The target is beta-hexosaminidase from Pandoraea.

Target sequence: MTKPFILPGPDRDQRSDTISLMSTTSYDPAAPRPTTPLLIGKYVVYRKPLAGTPLTVYMIMFGNVVAGTQVSLPTKADCDTATKRHRAALEARAAEQAARDAQIAERDAKRKEAMDKRKAANAARAKVAA

Starting binder sequence: SAAIRLARLIGIATAELVIDFVEENPGLFARPSDQRRMLRRLRRVLRRIKAASDEELARPRRRLQRIIEDFMEYLAEQNPGVLDQ

Here is the predicted structure of the unmutated complex.
């Protein structure tokens, strides 16, 4: 299943590229950096600078849904991709839940059938004993 | 190491961004208690990320991912078709 949200970091982003960005010598950690949201087409992108680094975390919003995060300035294509991935993950989860519900319903119907057979057999035995 | 420090900072910043979004949008929640519960979960995991040793950082980061996924599932249940244009 595709996860709808992936947090960047060492389990995915601990490649040398991310570490090299942290090592950039032109970075001035004392300079203020923008924190206001960005508008990229229909997306709102919230951002938070990473203290003591030249990097910023960007959180891509599609309406009220967190579509994704990344440590580089999103393009519109990045936002579209994150939203499509999230939509696909939701559809996959709904299909999985429907399949699991069907399995539970089948199991419960079989259990009820077995219970009904036991009740009928017990009733039949009670009539004979009488 | 620099990779682990970066992973911690990303987790902190992401949690803070989501907390800010949740606080600013009480109308997304069916009940105020749902919002308070979500904020409690987010604030707890933020504290754990800040406090975790380098060797113990991965677990609270994965928990943050799960909390955000739960939030998005909650929103999808409250607003069917939220991704439809």
């Amino acid at each position: 299943m595709t996860k709808p949200f992936i947090l960047p970091g060492p389990d995915r982003d601990q490649r040398s590229d991310t570490i090299s960005l942290m090592s950039t010598t032109s970075y001035d950690p004392a300079a203020p950096r923008p924190t206001t949201p960005l508008l990229i087409g229909k997306y709102v992108v919230y951002r938070k600078p990473l203290a003591g680094t030249p990097l910023t975390v960007y959180m891509i919003m599609f309406g009220n849904v967190v579509a994704g995060t990344q440590v580089s300035l999103p393009t519109k294509a990045d936002c579209d991709t994150a939203t499509k991935r999230h939509r696909a993950a939701l559809e996959a989860r709904a299909a999985e839940q429907a399949a699991r519900d069907a399995q539970i319903a089948e199991r419960d119907a079989k259990r009820k059938e077995a219970m009904d057979k036991r009740k009928a057999a017990n009733a039949a035995r009670a009539k004979v004993a009488a | 190491s620099a990779a682990i420090r970066l992973a911690r900072l990303i987790g902190i910043a992401t949690a803070e961004l989501v907390i800010d979004f949740v606080e600013e949008n009480p109308g997304l929640f069916a009940r105020p208690s749902d919002q308070r519960r979500m904020l409690r979960r987010l604030r707890r995991v933020l504290r754990r990320i800040k406090a975790a040793s380098d060797e113990e950082l991965a677990r609270p980061r994965r928990r943050l991912q799960r909390i955000i996924e739960d939030f998005m599932e909650y929103l999808a249940e409250q607003n069917p078709g939220v991704l439809d244009q």

All structures and effects on binding described here are computed predictions, not measurements.

## Round 1: Leu6Met and Glu69Ala

Checked computationally, Leu6Met with Glu69Ala looks like a downgrade from the starting design, the first reference. In the binder's first helix, Leu6 touches target Thr18, Met22 and Leu55, while methionine keeps only Leu55. In the third helix, Ala69 gives up the glutamate's packing on target Pro4 and its salt bridge to Arg93. The binder shifts, and either edit could be responsible.

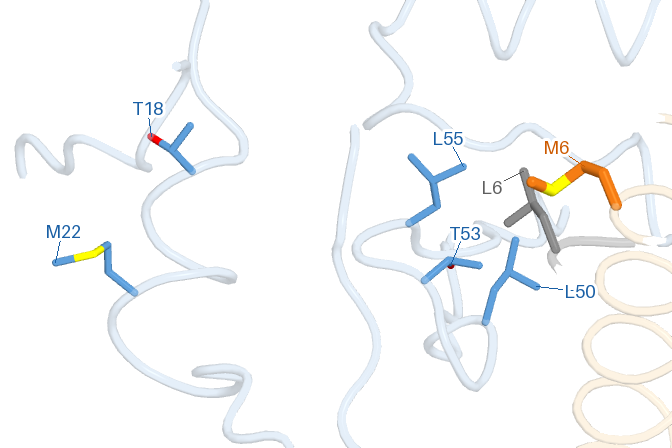
Leu6Met near target Thr18, Met22 and Leu55, with the old side chain gray, the new one orange and target residues blue. Each close-up shows one of several predicted models, with close polar atoms joined by dashes; the text follows the consensus of the predictions, so the two can differ.

## Round 2: Met72Glu

With Met72Glu, predicted binding weakens. Met72, in the third helix, lies against target Pro4, Phe5, Val66 and His86, but glutamate reaches only His86. A carboxylate probably suits this largely nonpolar patch poorly.

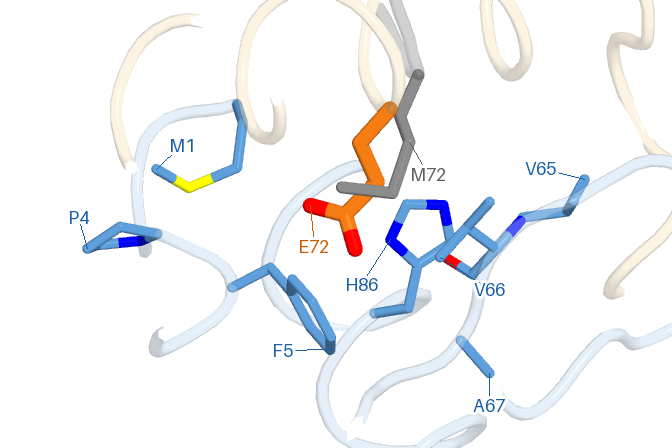
Met72Glu with target Pro4, Phe5, Val66 and His86.

## Round 3: Ala7Leu and Phe21Ile

Ala7Leu with Phe21Ile probably brings a large loss in affinity. In the reference's first helix, Ala7 meets target Pro10, and Phe21 rests on target Tyr46, Met61 and Asn64. The variant cannot be placed reliably, so crowding near the proline and loss of the aromatic ring are only possible explanations.

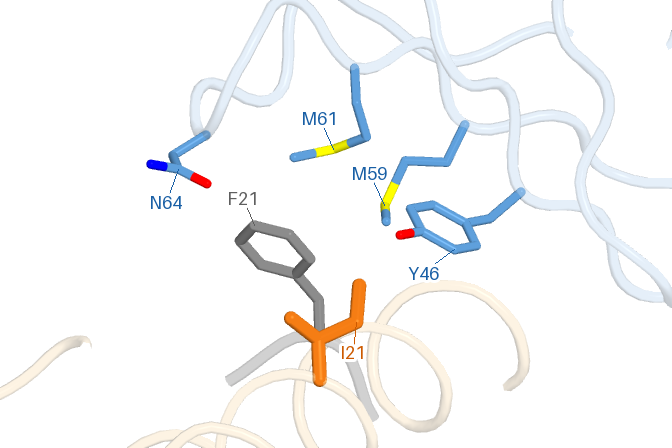
Phe21Ile, laid onto the reference pose, with target Tyr46, Met59, Met61 and Asn64.

## Round 4: Leu28Ala

The binder with Leu28Ala is predicted to be stronger and becomes the reference. Shortening this loop residue removes its contact with target Asn64, and the binder settles differently. Its Asp20 gains a salt bridge to target Lys48, Ala13 reaches Leu50, and Phe21 reaches Met59, though Leu6 and Ile10 lose some packing. The benefit seems to come from this repositioning.

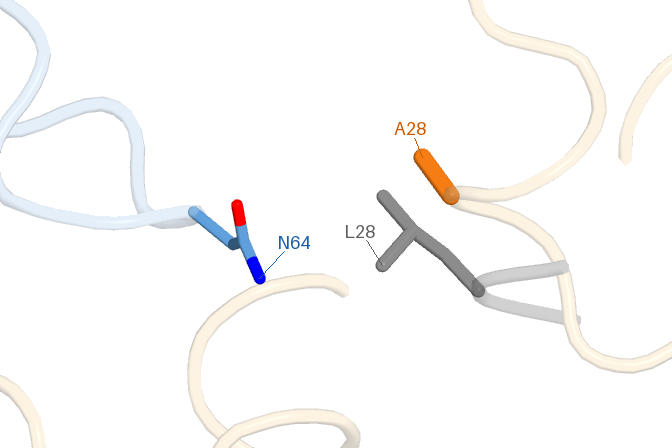
Leu28Ala beside target Asn64.

## Round 5: Leu9Phe and Val82Ile

If Leu9Phe and Val82Ile go in, the reference is expected to remain much the better binder. Leu9, in the first helix, touches target Leu50, and Val82, in the tail loop, touches target Phe62 and Val65. Both edits add nonpolar bulk, but no dependable pose emerges to show which is harmful.

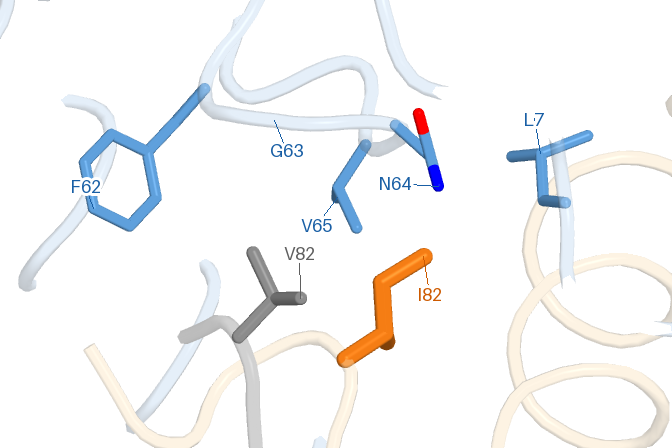
Val82Ile with target Phe62, Gly63, Asn64 and Val65.

## Round 6: Asp20Tyr

In the model, Asp20Tyr looks like a wash and is not kept. The first helix loses this aspartate's salt bridge to target Lys48, and the tyrosine finds no lasting partner. Binder Glu16 pairs with the lysine instead, which may compensate.

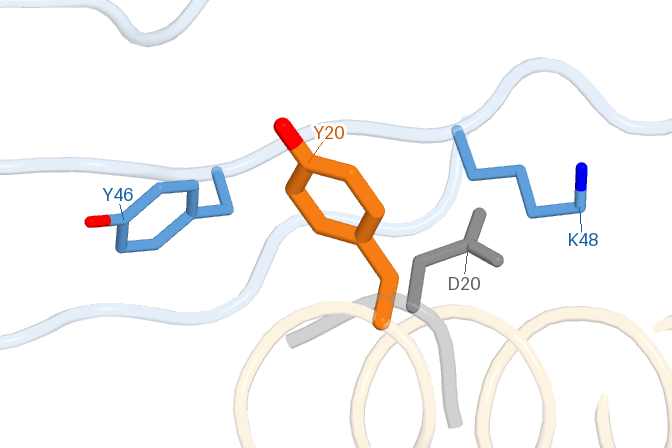
Asp20Tyr near target Tyr46 and Lys48.

## Round 7: Leu9Arg and Leu83Val

With Leu9Arg and Leu83Val, predicted binding falls sharply. The first edit puts a charge where the binder meets target Leu50. The second shortens a tail residue that lies against target Val65 and His86. Either might spoil nonpolar packing, but the variant's placement is too uncertain to tell.

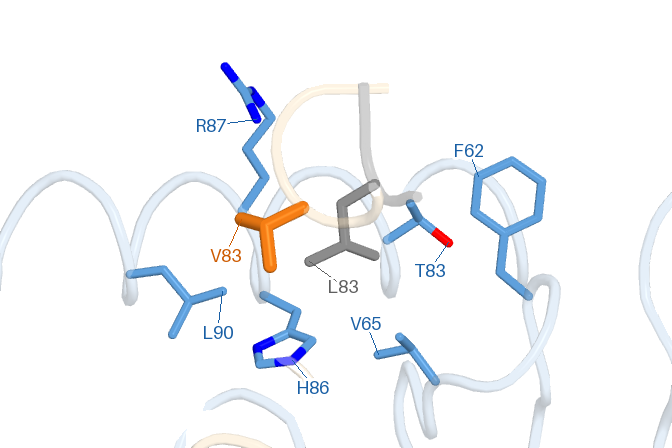
Leu83Val, laid onto the reference pose, with target Val65, His86 and Arg87.

## Round 8: Leu17Trp and Val82Tyr

The likely result of Leu17Trp with Val82Tyr is a steep drop in affinity. Leu17, in the first helix, nestles among target strand residues Tyr46, Arg47, Lys48, Val57 and Met59, while binder Val82 meets target Phe62 and Val65. Large rings may fit one or both sites badly, although no credible pose is available to confirm it.

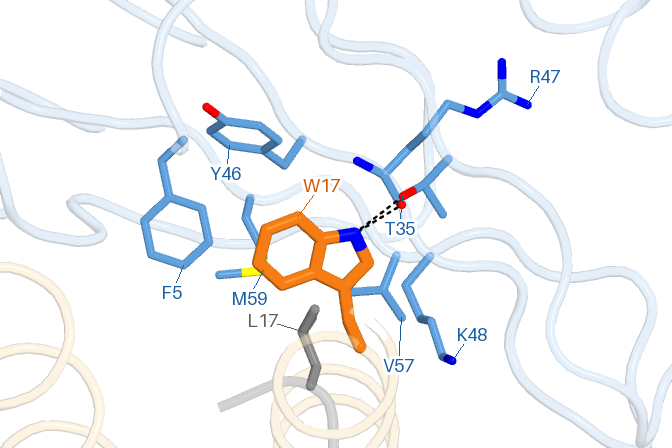
Leu17Trp with target Tyr46, Arg47, Lys48, Val57 and Met59.

## Round 9: Leu9Phe

The binder with Leu9Phe alone is predicted to be far weaker than the reference. Phenylalanine still touches target Leu50, but the binder moves, and its distant Gln85 leaves target Phe62. These changes hardly explain so large a loss. The edit could nonetheless account for round 5 by itself, leaving the effect of Val82Ile unknown.

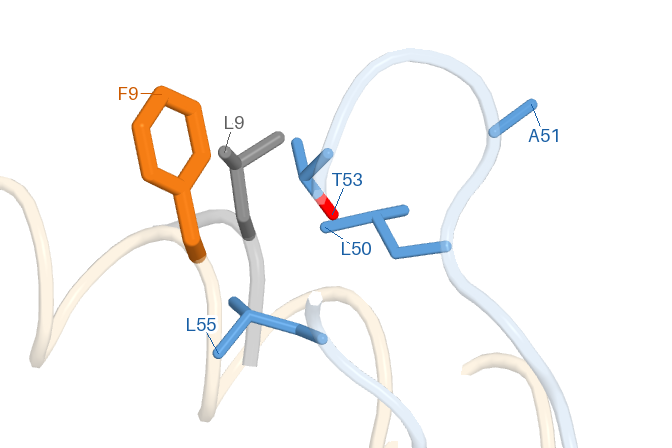
Leu9Phe with target Leu50, Ala51, Thr53 and Leu55.

## Round 10: Leu17Asp and Asn79Thr

Should Leu17Asp and Asn79Thr go in, the reference is expected to win by a wide margin. Aspartate brings a short, charged side chain to the site where leucine covers target Tyr46, Val57 and Met59. Threonine replaces a tail asparagine that hydrogen-bonds to target Asn64 and touches Val65. Burying a charge is plausibly costly, but the paired edits and an unresolved pose leave the cause open.

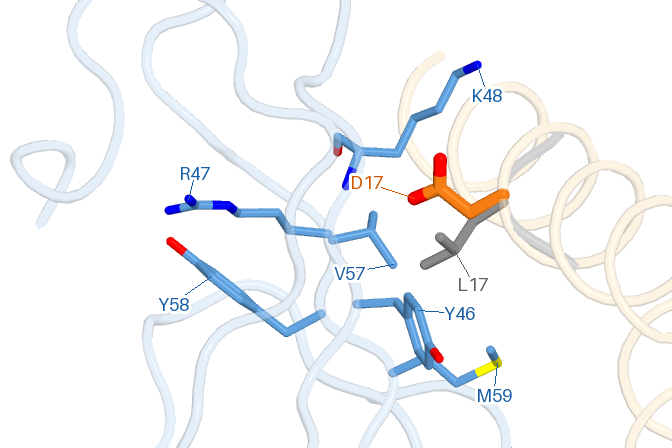
Leu17Asp, laid onto the reference pose, with target Tyr46, Lys48, Val57 and Met59.

## Round 11: Phe71Tyr and Glu77Gly

By computation, Phe71Tyr with Glu77Gly looks like an upgrade, and both edits enter the reference. In the third helix, Phe71 only grazes target Val66, whereas tyrosine sits against Val66 and Asn64 and hydrogen-bonds to the Asn64 backbone. Position 77 makes no stable contact before or after. The pose shifts, adding contacts near the binder's N terminus and undoing those gained in round 4. The new hydroxyl is an attractive explanation, but the glycine may contribute too.

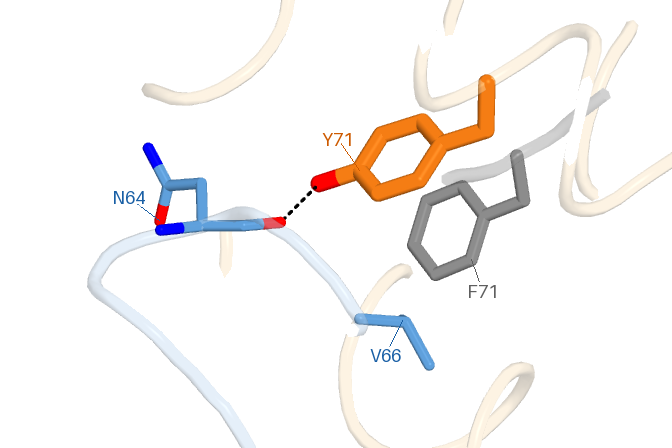
Phe71Tyr with target Asn64 and Val66.

## Round 12: Val18Tyr

With Val18Tyr, modelled binding weakens greatly. Val18, in the first helix, just brushes target Met59. The tyrosine variant has no trustworthy pose, so contacts cannot explain the loss.

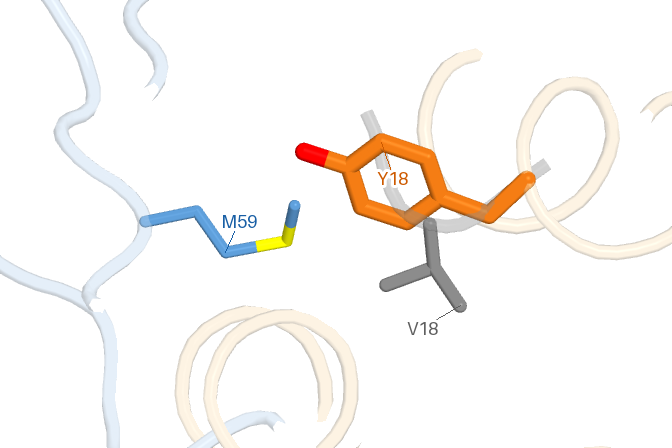
Val18Tyr, laid onto the reference pose, beside target Met59.

## Round 13: Ala13Trp and Glu73Asp

Ala13Trp with Glu73Asp probably costs a great deal of affinity. In the first helix, Ala13 touches target Lys48 and Val57. Tryptophan keeps Lys48 but trades Val57 for Leu50 and Ala51, while binder Ile10 loses target Val57 and Leu17 loses Tyr46. In the third helix, Asp73 retains the salt bridge to target Arg93 without the glutamate's packing. The bulky ring may pry the first helix from the strands, though its effect is not isolated.

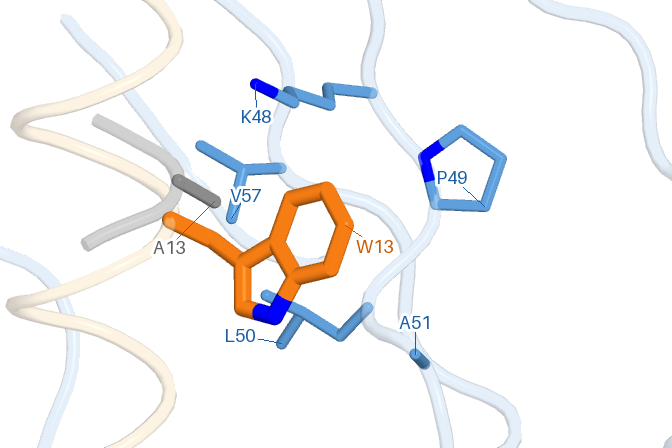
Ala13Trp with target Lys48, Leu50, Ala51 and Val57.

## Round 14: Gly81Asp

The binder with Gly81Asp is predicted to be comparable to the reference, which stays unchanged. Neither residue at this tail position engages the target steadily, so the added charge presumably faces solvent.

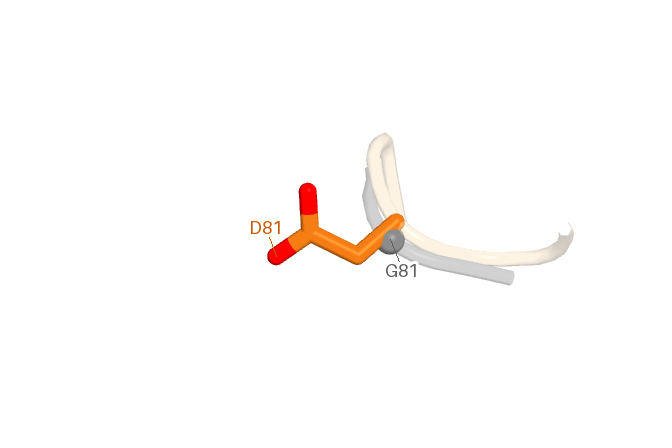
Gly81Asp, with no target residue close enough to draw.

## Round 15: Val18Tyr and Val82Glu

If Val18Tyr and Val82Glu go in together, the reference is expected to be outperformed, and both are carried forward. Where Val18 only brushes target Met59, Tyr18 lies on Met59 and Val66 and hydrogen-bonds to Thr69. In the tail, Glu82 keeps the valine's contact with target Val65, adds Gly63 and hydrogen-bonds to the Asn64 backbone. Binder Asp20 also regains its salt bridge to target Lys48.

Only Val82Glu separates this variant from that of round 12, so the glutamate may secure a pose in which the tyrosine fits. Its effect without the tyrosine is untested.

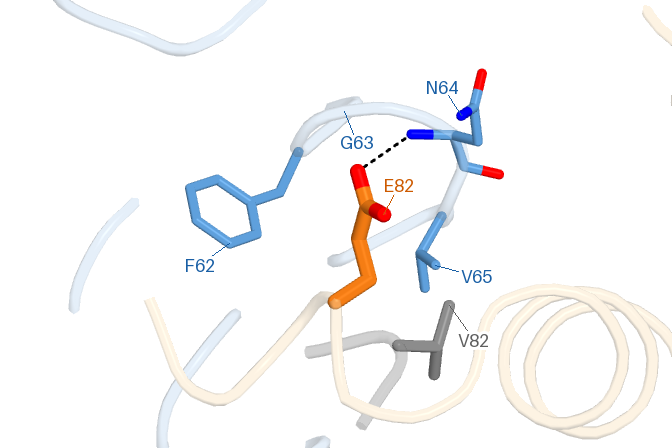
Val82Glu with target Phe62, Gly63, Asn64 and Val65.

## Round 16: Ala3Leu and Arg61Lys

In the calculation, Ala3Leu with Arg61Lys looks like a severe downgrade. Ala3, in the first helix, touches target Pro10. Arg61, in the third, lies on target Leu7 and hydrogen-bonds to the Pro8 backbone. Neither replacement holds a contact, and the binder shifts. Lysine keeps the charge but may lack the reach and bonding geometry of arginine, and the larger leucine may also be responsible.

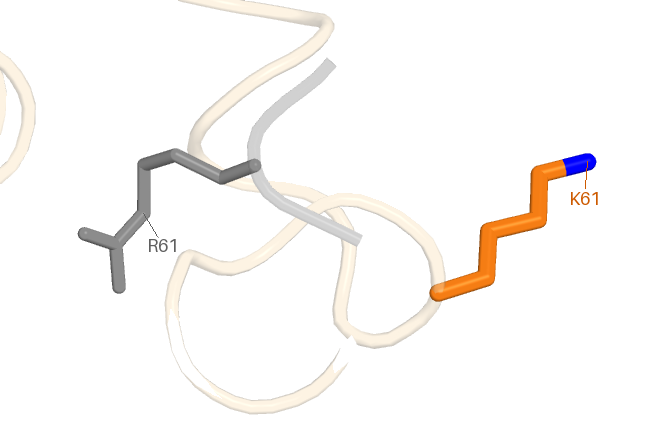
Arg61Lys, with the old binder laid onto the new pose and no target residue close enough to draw.

## What the target asks of a binder

The best design comes from round 15. It carries Val18Tyr, Leu28Ala, Phe71Tyr, Glu77Gly and Val82Glu, and is predicted to bind far better than the start, with a confidently modelled interface.

Final binder sequence: SAAIRLARLIGIATAELYIDFVEENPGAFARPSDQRRMLRRLRRVLRRIKAASDEELARPRRRLQRIIEDYMEYLAGQNPGELDQ

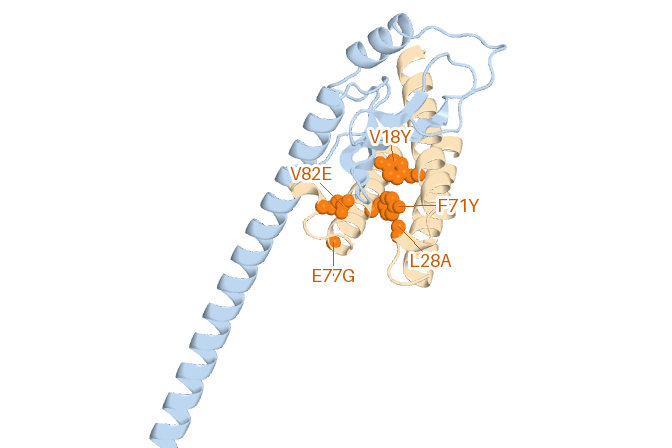
The final complex, with the target pale blue, the binder pale orange and side chains that differ from the start as orange spheres.

The predictions favor a first helix with closely fitted nonpolar side chains: Leu9 against target Leu50, a small Ala13 by Val57, and Leu17 and Phe21 over Tyr46 and Met59. In the third helix, they favor nonpolar Met72 on the patch around target Phe5 and Val66, and designs that retain Arg61, which joins Gln65 in hydrogen-bonding to the backbone of the target's N-terminal loop. Tyr71 and the Tyr18–Glu82 combination add packing around target Val65 and Val66, with the latter pair also supplying hydrogen bonds. Binder Leu83 rests on target His86, and acidic residues meet target Lys3, Lys48, Arg87 and Arg93, although Asp20 appears replaceable. Position 28 does better small, and position 81 tolerates a charge.

The predictions disfavor phenylalanine at 9, glutamate at 72, and tyrosine at 18 while 82 remains valine. Bulk at 13, tryptophan or aspartate at 17, and lysine at 61 also warrant caution, though each is tested only alongside another edit.